Scientist: The target is a DNA-binding response regulator from Campylobacterales.

Target sequence: MKSRDFNILIVEDEFIAFEYLKNILLSLDFNNIFQAKSAKESIEIVKKQHIDLALMDINIEGNLDGIECAKVINKEYFIPIIYTTAYGDTNTINETKQSNVFGYLVKPFSLQDVEATIKVVIHLLSKFDKEKKTKETEPLSDFIALTKDYKYYPKTATLTYKAKPISLTKKELSVLNFFCRNINQNISYDTMREYIWYSKNVSSSTIRDTVSRLKNKIPEVNIENIINFGYVLKKDKS

Starting minibinder sequence: NLPSSLDEWEDPEDQEDISIIRNLASHMPDQGILEATARNILRFLADRHPGNVEPQERIARILRLVVEERAAQ

A model of the two together, with the target as the first chain:
Amino acid sequence: MKSRDFNILIVEDEFIAFEYLKNILLSLDFNNIFQAKSAKESIEIVKKQHIDLALMDINIEGNLDGIECAKVINKEYFIPIIYTTAYGDTNTINETKQSNVFGYLVKPFSLQDVEATIKVVIHLLSKFDKEKKTKETEPLSDFIALTKDYKYYPKTATLTYKAKPISLTKKELSVLNFFCRNINQNISYDTMREYIWYSKNVSSSTIRDTVSRLKNKIPEVNIENIINFGYVLKKDKS
Amino acid sequence: NLPSSLDEWEDPEDQEDISIIRNLASHMPDQGILEATARNILRFLADRHPGNVEPQERIARILRLVVEERAAQ
């Protein structure tokens, strides 16, 4: 995704502050800039318009402040939020941590401050959107049938039982995904340390606890313990 | 096999990721905001690019290492 196609919402009710941010974004080659002056306007825009990123002033007009506005939006729309504020006190910062915060800009901020925060979002979207286009051209199965009733969908990282989603923790999902990529292959504790935990020091007990929790959620799926070695996810060939 | 320190990453693409994420970390006003931001980046990528797990695991490692680097300063 190029910066010219990147849609940015600025939630700011003061004209001079809005123009300052807009001019910074224009200088960074962002041309699709939307303005909202209140939480109500923000919500209306995100319903009608695709928005990739929001710059959210905490102190805006209306019944909801910028933090409450971002929380309402983020219930239905996974939009990265960069907050702007005149104050960086501890209480304000703690309130923003419960939203999709990608940055926190204390006024006065420079072009470089804004660029640093936005660049992560642009970089990651551009990187992963390119990979998504490549996968979308492949005619592949959308799921792995672990059993008759348990299906794993790699593209959405979703596990279903009889078409109903099963809630997994991040680590349980990482374990399942790695096993599904290595069906019928013995996977050692050291391999799991390296590729799932990213730590040589994670205990075998921690690994066993995680696999046990996963097995309890998918009891009919054949995950076999290999004593003193690791695990294998088996899937029979008929 | 993912490196355990930022100095061990040799791929130019990974080095670019590290540079961008280090720059983000240097502009965060608070360690807690950086940690929340790192968590939200991974959640955002998982939602937007489900099933693209291995590249996200590389980003997750880099984010953790940068978060730890800043905490030590």
């Amino acid at each position: 995704m190029k910066s010219r196609d990147f849609n940015i919402l600025i939630v700011e009710d003061e004209f001079i502050a809005f123009e300052y941010l807009k001019n910074i974004l224009l200088s960074l080659d962002f041309n699709n800039i939307f303005q909202a002056k209140s939480a109500k306007e923000s919500i209306e825009i995100v319903k009608k318009q695709h928005i990739d990123l929001a710059l959210m002033d905490i102190n805006i007009e209306g019944n909801l402040d910028g933090i409450e506005c971002a929380k309402v939006i983020n219930k239905e729309y996974f939009i990265p939020i960069i907050y702007t504020t005149a104050y960086g006190d501890t209480n304000t910062i703690n309130e923003t941590k419960q939203s999709n915060v990608f940055g926190y800009l204390v006024k006065p901020f420079s072009l470089q401050d804004v660029e640093a925060t936005i660049k992560v979002v642009i970089h990651l979207l551009s990187k992963f959107d390119k990979e998504k286009k490549t996968k979308e051209t492949e005619p592949l199965s959308d799921f792995i049938a672990l059993t008759k009733d348990y299906k794993y969908y790699p593209k959405t990282a979703t596990l279903t039982y009889k078409a109903k989603p099963i809630s997994l923790t991040k680590k349980e999902l990482s374990v399942l995904n790695f096993f599904c990529r290595n069906i019928n292959q013995n996977i050692s504790y050291d391999t799991m340390r390296e590729y799932i935990w990213y730590s040589k020091n994670v205990s075998s007990s921690t690994i066993r606890d995680t696999v046990s929790r996963l097995k309890n959620k998918i009891p009919e799926v054949n995950i076999e313990n290999i004593i003193n070695f690791g695990y294998v996810l088996k899937k029979d060939k008929s | 096999n993912l490196p355990s320190s930022l100095d061990e990453w040799e791929d130019p693409e990974d080095q670019e990721d590290i540079s961008i994420i280090r720059n983000l970390a240097s502009h965060m006003p608070d360690q807690g905001i950086l940690e929340a931001t790192a968590r939200n980046i991974l959640r955002f990528l998982a939602d937007r690019h489900p099933g693209n797990v291995e590249p996200q695991e590389r980003i997750a490692r880099i984010l953790r290492l940068v978060v730890e680097e800043r905490a030590a300063q």

Colleague: All the structures and binding effects here come from computation, not from measurement.

Scientist: What does L2->P/N52->L do to the binder?

Colleague: L2 has no lasting target contact, while loop residue N52 rests on the target's F128 and hydrogen-bonds to its K135. Predicted binding is essentially unchanged, so the starting design remains the parent sequence, the one each trial builds on. L52 lies against target F128, E131 and K135, perhaps making up for the lost hydrogen bond with nonpolar contact.

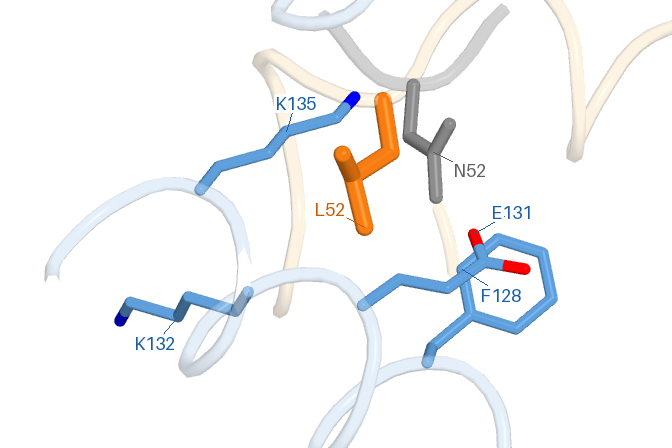
N52->L beside target F128, E131, K132 and K135, with the old side chain gray, the new one orange and target residues blue. Dashes in these pictures mark polar contacts in a single prediction; the discussion ignores those that don't recur across predictions.

Scientist: And M28->Y/R48->K?

Colleague: Loop residue M28 touches target G103, and R48 in helix 2 touches target L125. The predicted effect is neutral, and neither is kept. Y28 hydrogen-bonds to the target backbone at F102 and G103, and K48 meets target F78. The pose shifts and binder N40 loses a backbone hydrogen bond, so gains and losses may cancel.

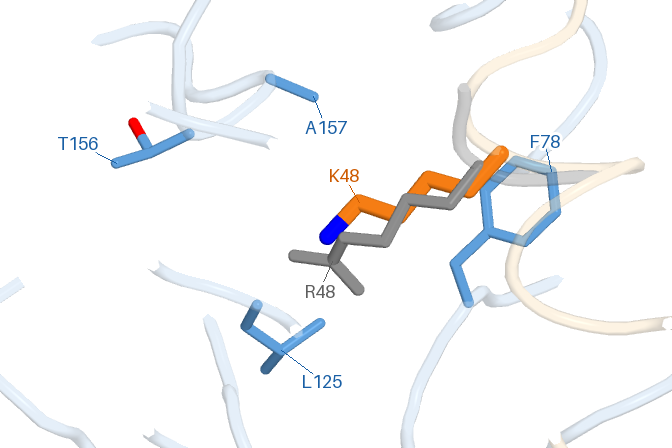
R48->K near target F78 and L125, with the old binder laid onto the new pose.

Scientist: What about I33->V/A36->Y/P50->N?

Colleague: In helix 2, I33 contacts target I93 and K97, and A36 shares K97. Loop residue P50 grazes target P154 and A157. The modelled interaction gets weaker. Y36 hydrogen-bonds to the K97 backbone, V33 trades K97 for target Y104, and N50 has no steady partner. The binder shifts, losing hydrogen bonds to target S99 and D129, which may outweigh the new one.

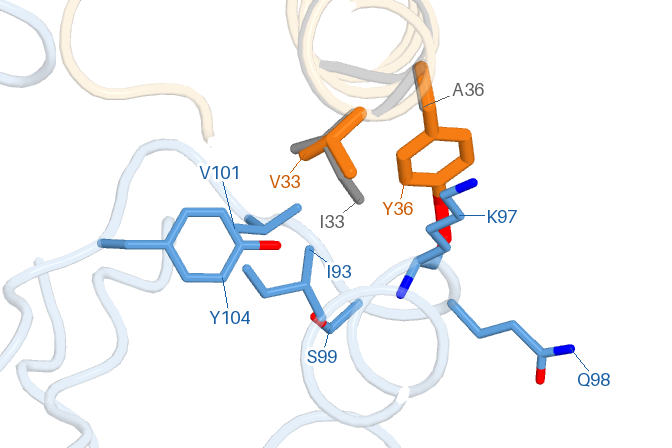
I33->V/A36->Y near target I93, K97 and Y104, with the old binder laid onto the new pose.

Scientist: How does N40->W/P50->Q fare?

Colleague: P50 is that same peripheral proline, while N40 in helix 2 hydrogen-bonds to the target backbone at S99 and V101. The pair is predicted to destabilize the complex. W40 reaches target I93, T96 and V101 in a shifted pose, and Q50 makes no lasting contact. A bulky ring probably cannot replace a small amide that satisfies backbone groups.

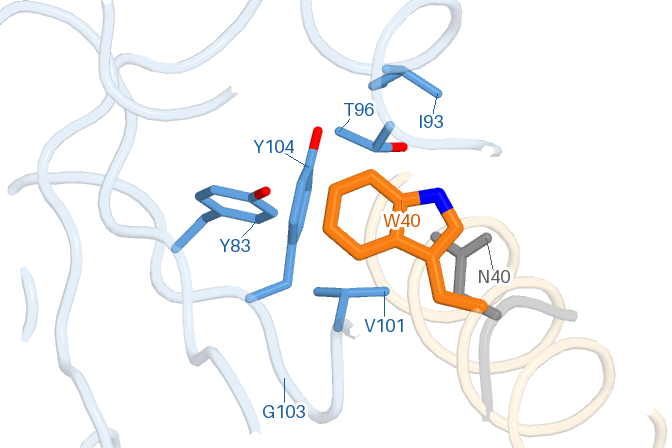
N40->W near target I93, T96 and V101, with the old binder laid onto the new pose.

Scientist: What happens with I20->L/N52->L?

Colleague: I20 in helix 1 touches target K119, V120 and H123, and N52 meets target F128 and K135. Predicted binding is improved, and this becomes the parent sequence. L20 keeps only H123, while L52 spreads across target F128, E131, K132 and K135. Leucine may suit that ring and those long carbon stems, but N52->L came in a neutral pair earlier, so I20->L or the combination may matter. The contacts don't settle it.

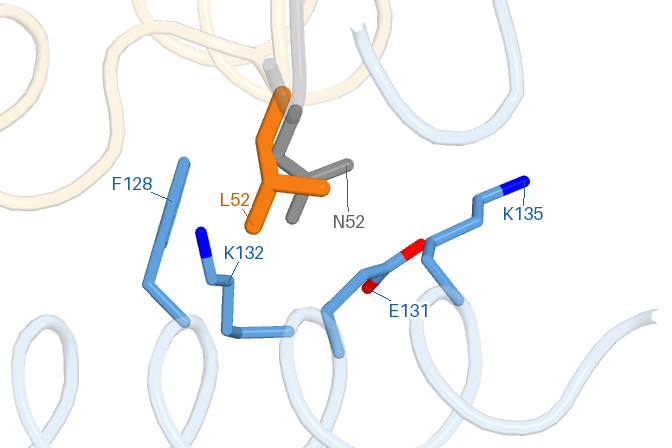
N52->L beside target F128, E131, K132 and K135.

Scientist: From there, what does H27->S/P50->V do?

Colleague: H27 in helix 1 sits against target D113 and A116, and P50 now touches target K170. The predicted effect is negative. V50 adds target L173, but S27 has no steady contact, suggesting that serine is too short to reach the target helix.

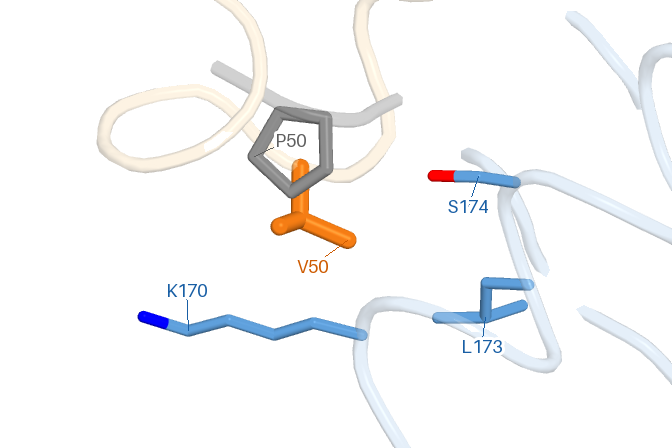
P50->V near target K170, L173 and S174.

Scientist: And H27->W/V53->T?

Colleague: H27 has those same partners, and V53 in helix 3 touches target N177. This is expected to be a much weaker binder. W27 contacts target A116, T117 and V120, the pose shifts, and T53 loses N177. The larger ring may displace helix 1, though the loss at position 53 could contribute too.

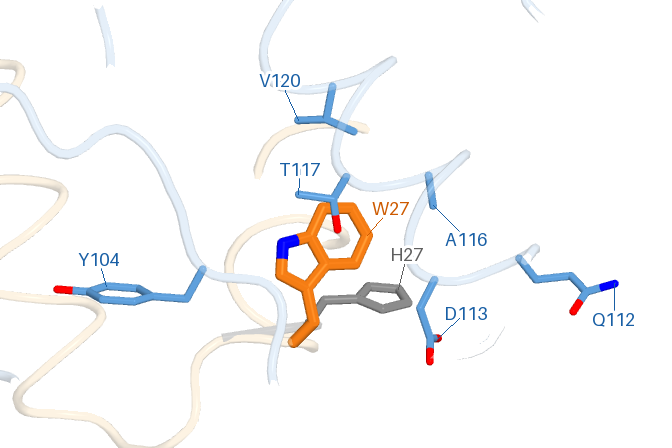
H27->W near target D113, A116, T117 and V120.

Scientist: What comes of D17->Y/I59->W?

Colleague: D17 in helix 1 hydrogen-bonds to target H123 and forms a salt bridge with target K127. I59 in helix 3 rests on target L124 and F128. Predicted binding is reduced. Y17 touches H123 without either polar interaction, and W59 retains only L124. Both rings seem to fit less well than the smaller side chains.

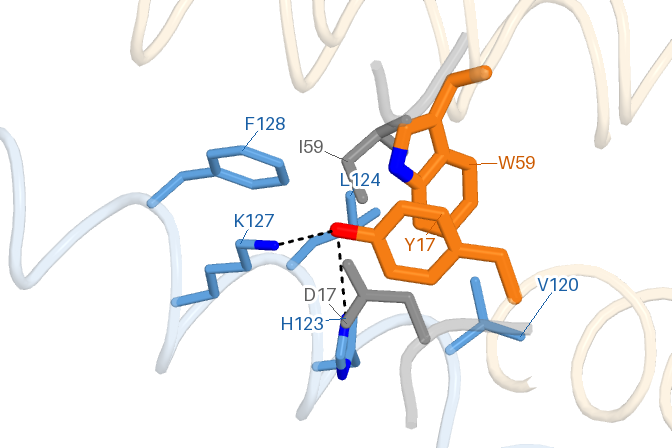
D17->Y/I59->W near target H123, L124, K127 and F128.

Scientist: How about N40->L/F44->I/I59->A?

Colleague: N40 bonds to the target backbone, I59 meets target L124 and F128, and F44 in helix 2 nestles among target F78, P80, F102 and L125. The modelled interaction gets far weaker. No reliable binding arrangement emerges, so new contacts cannot be described. Removing an amide and shrinking two nonpolar side chains plausibly takes away too much at once.

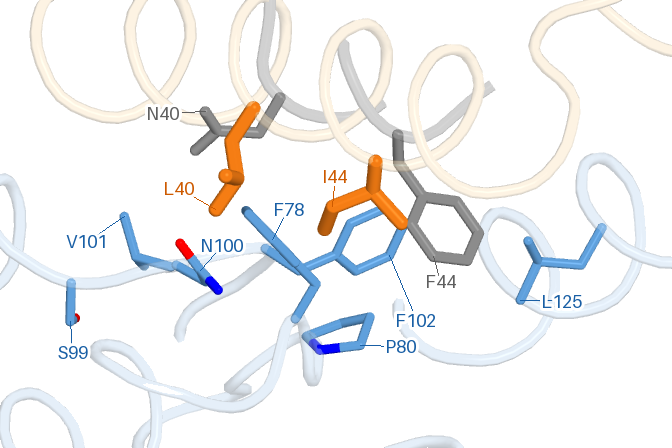
N40->L/F44->I with target F78, P80, S99, V101, F102 and L125.

Scientist: What does L24->I/F44->Y give?

Colleague: L24 in helix 1 touches target T117 and V120, and F44 occupies that nonpolar patch. Predicted binding stays about the same, so the parent sequence stands. I24 contacts target V120 and L124, and Y44 retains target F78, P80 and L125. These conservative substitutions apparently cover a similar surface.

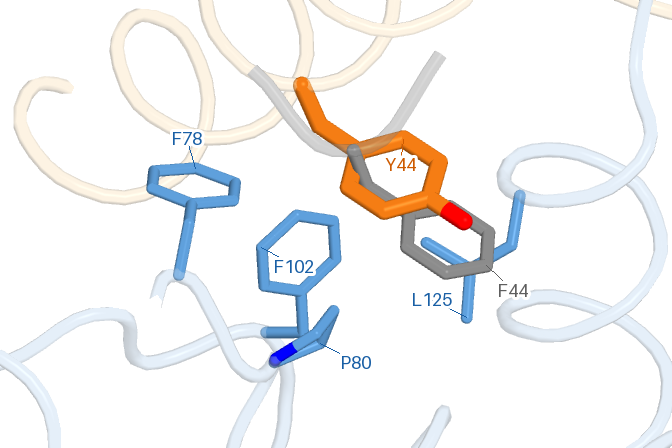
F44->Y among target F78, P80, F102 and L125.

Scientist: And R43->F/L63->F?

Colleague: R43 in helix 2 lies against target F78 and Y198, while L63 in helix 3 has no steady target partner. The pair is predicted to stabilize the complex, and both enter the parent sequence. F43 only brushes target Q98, and F63 target L124, so direct contacts explain little. Binder L20, H27 and N40 gain contacts, hinting that the helices settle differently.

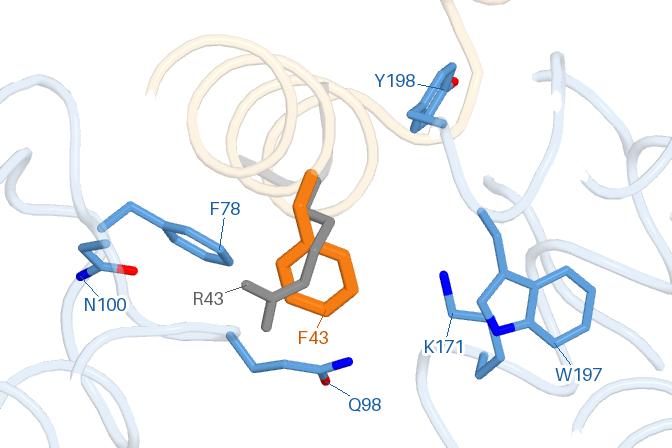
R43->F near target F78, Q98 and Y198.

Scientist: What about F44->S/L52->E?

Colleague: F44 covers its nonpolar patch plus target N100, and L52 spans target F128, E131, K132 and K135. The modelled interaction is about as strong as before, and neither is kept. S44 touches target N100 and F102 and hydrogen-bonds to the backbone of target V101, while E52 retains only F128. That bond and new contacts along helix 2 may compensate for the missing ring.

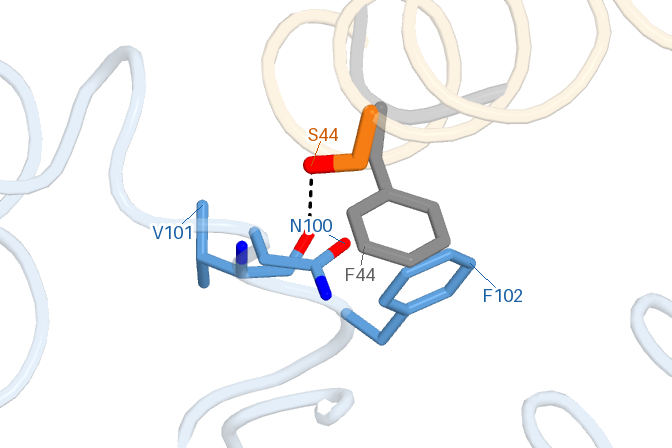
F44->S near target N100, V101 and F102, with the old binder laid onto the new pose.

Scientist: How does W9->F/L45->F turn out?

Colleague: Loop residue W9 makes no lasting target contact, and L45 in helix 2 touches target F128. Predicted binding is greatly reduced. F9 stays off the interface, while F45 adds target L124 and L125, so the contacts don't explain the drop. The ring at 45 might crowd the interface, or W9 might support the binder's fold.

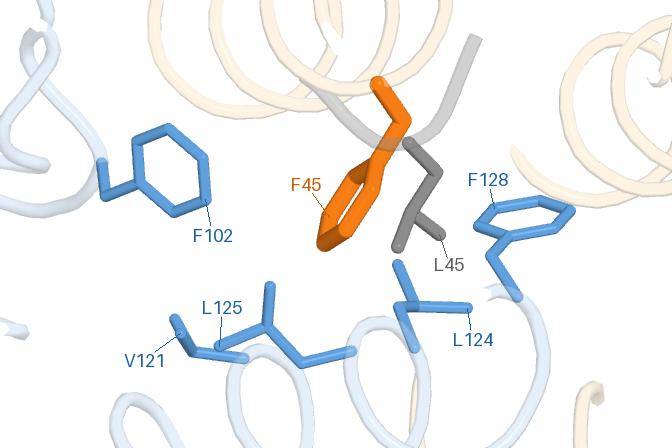
L45->F among target F102, L124, L125 and F128.

Scientist: And E16->I/N23->D?

Colleague: Both are in helix 1, where E16 leans on target H123 and N23 skims target A116. The predicted effect is neutral, leaving the parent sequence as it is. I16 and D23 only graze those same partners, suggesting that these positions contribute little.

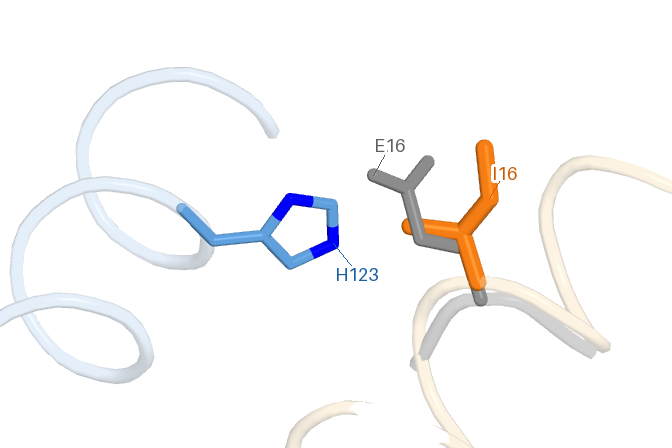
E16->I beside target H123.

Scientist: What happens with D17->N/H49->Y/R64->H?

Colleague: D17 pairs with target H123 and K127, loop residue H49 touches target F128, and R64 in helix 3 has no steady target contact. The modelled interaction gets stronger, and all three are carried forward. Y49 lies along target L125, F128, D129 and K132, hydrogen-bonding to D129 and the L125 backbone. N17 keeps the H123 bond, binder E13 takes over the K127 salt bridge, and H64 stays off the interface. Tyrosine's ring and hydroxyl offer a plausible explanation, though no trial isolates it.

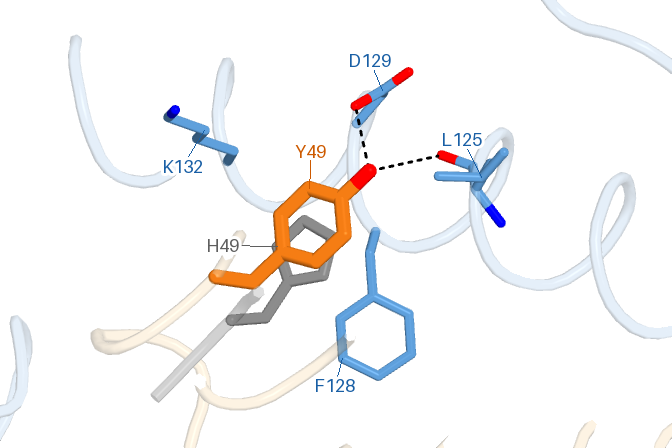
H49->Y beside target L125, F128, D129 and K132.

Scientist: What does L45->F/P55->L/H64->F do?

Colleague: L45 contacts target L124 and F128, P55 in helix 3 contacts target F128 and E131, and H64 has no steady partner. This is expected to be a weaker binder. F45 adds target F102 and L125, L55 adds target K127, and F64 reaches target E194 and K200, but binder M28, P29 and D30 lose contacts. Added bulk may pry that loop away. Both trials with L45->F lose ground, though neither tests it alone.

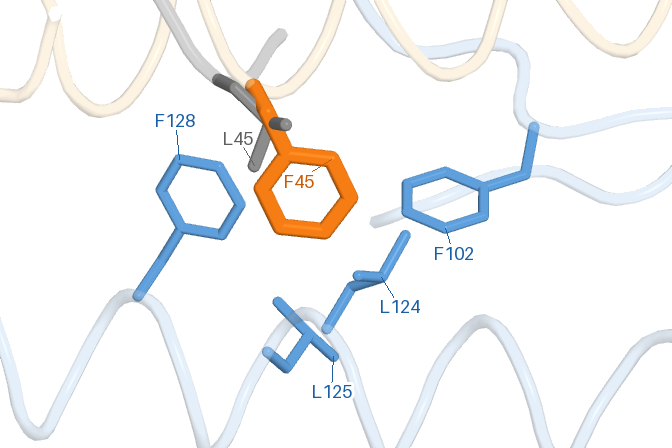
L45->F beside target F102, L124, L125 and F128.

Scientist: Which design is best overall?

Colleague: The one carrying D17->N/I20->L/R43->F/H49->Y/N52->L/L63->F/R64->H, which is expected to be a much stronger binder than the start.

Its sequence: NLPSSLDEWEDPEDQENISLIRNLASHMPDQGILEATARNILFFLADRYPGLVEPQERIARIFHLVVEERAAQ

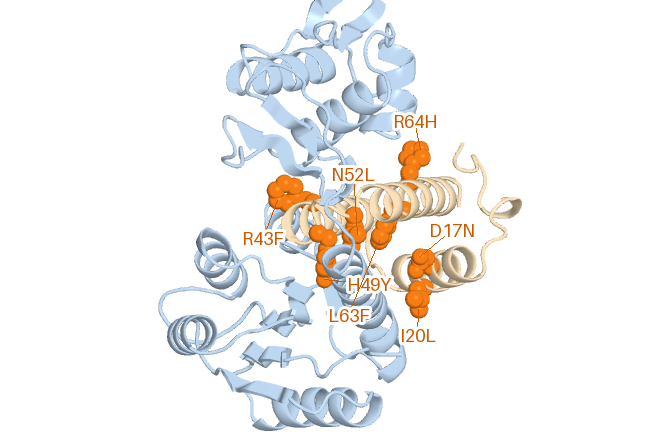
The whole final complex, with the target pale blue, the binder pale orange and side chains that differ from the start as orange spheres.

Scientist: So what does this target want from a binder?

Colleague: The predictions favor nonpolar cover around the target's L124 and F128, supplied by binder L45, L52, P55 and I59, with a tyrosine at 49 adding hydrogen bonds. They favor a small amide at binder position 40 for the target backbone at S99 and V101. Binder F44 covers the patch around target F78 and F102, although variants with tyrosine or serine there hold level. In the binder's helix 1, they favor a hydrogen-bonding side chain at 17 for target H123, aliphatic ones at 20 and 24, and histidine at 27.

Because substitutions come in groups, blame is tentative. Still, the predictions argue against larger aromatic side chains at binder positions 17, 27, 36, 40, 45 and 59, against serine at 27, and against stripping the interactions at 40, 44 and 59 together. Extra contact seems worth little when it costs the hydrogen bonds and fit already in place.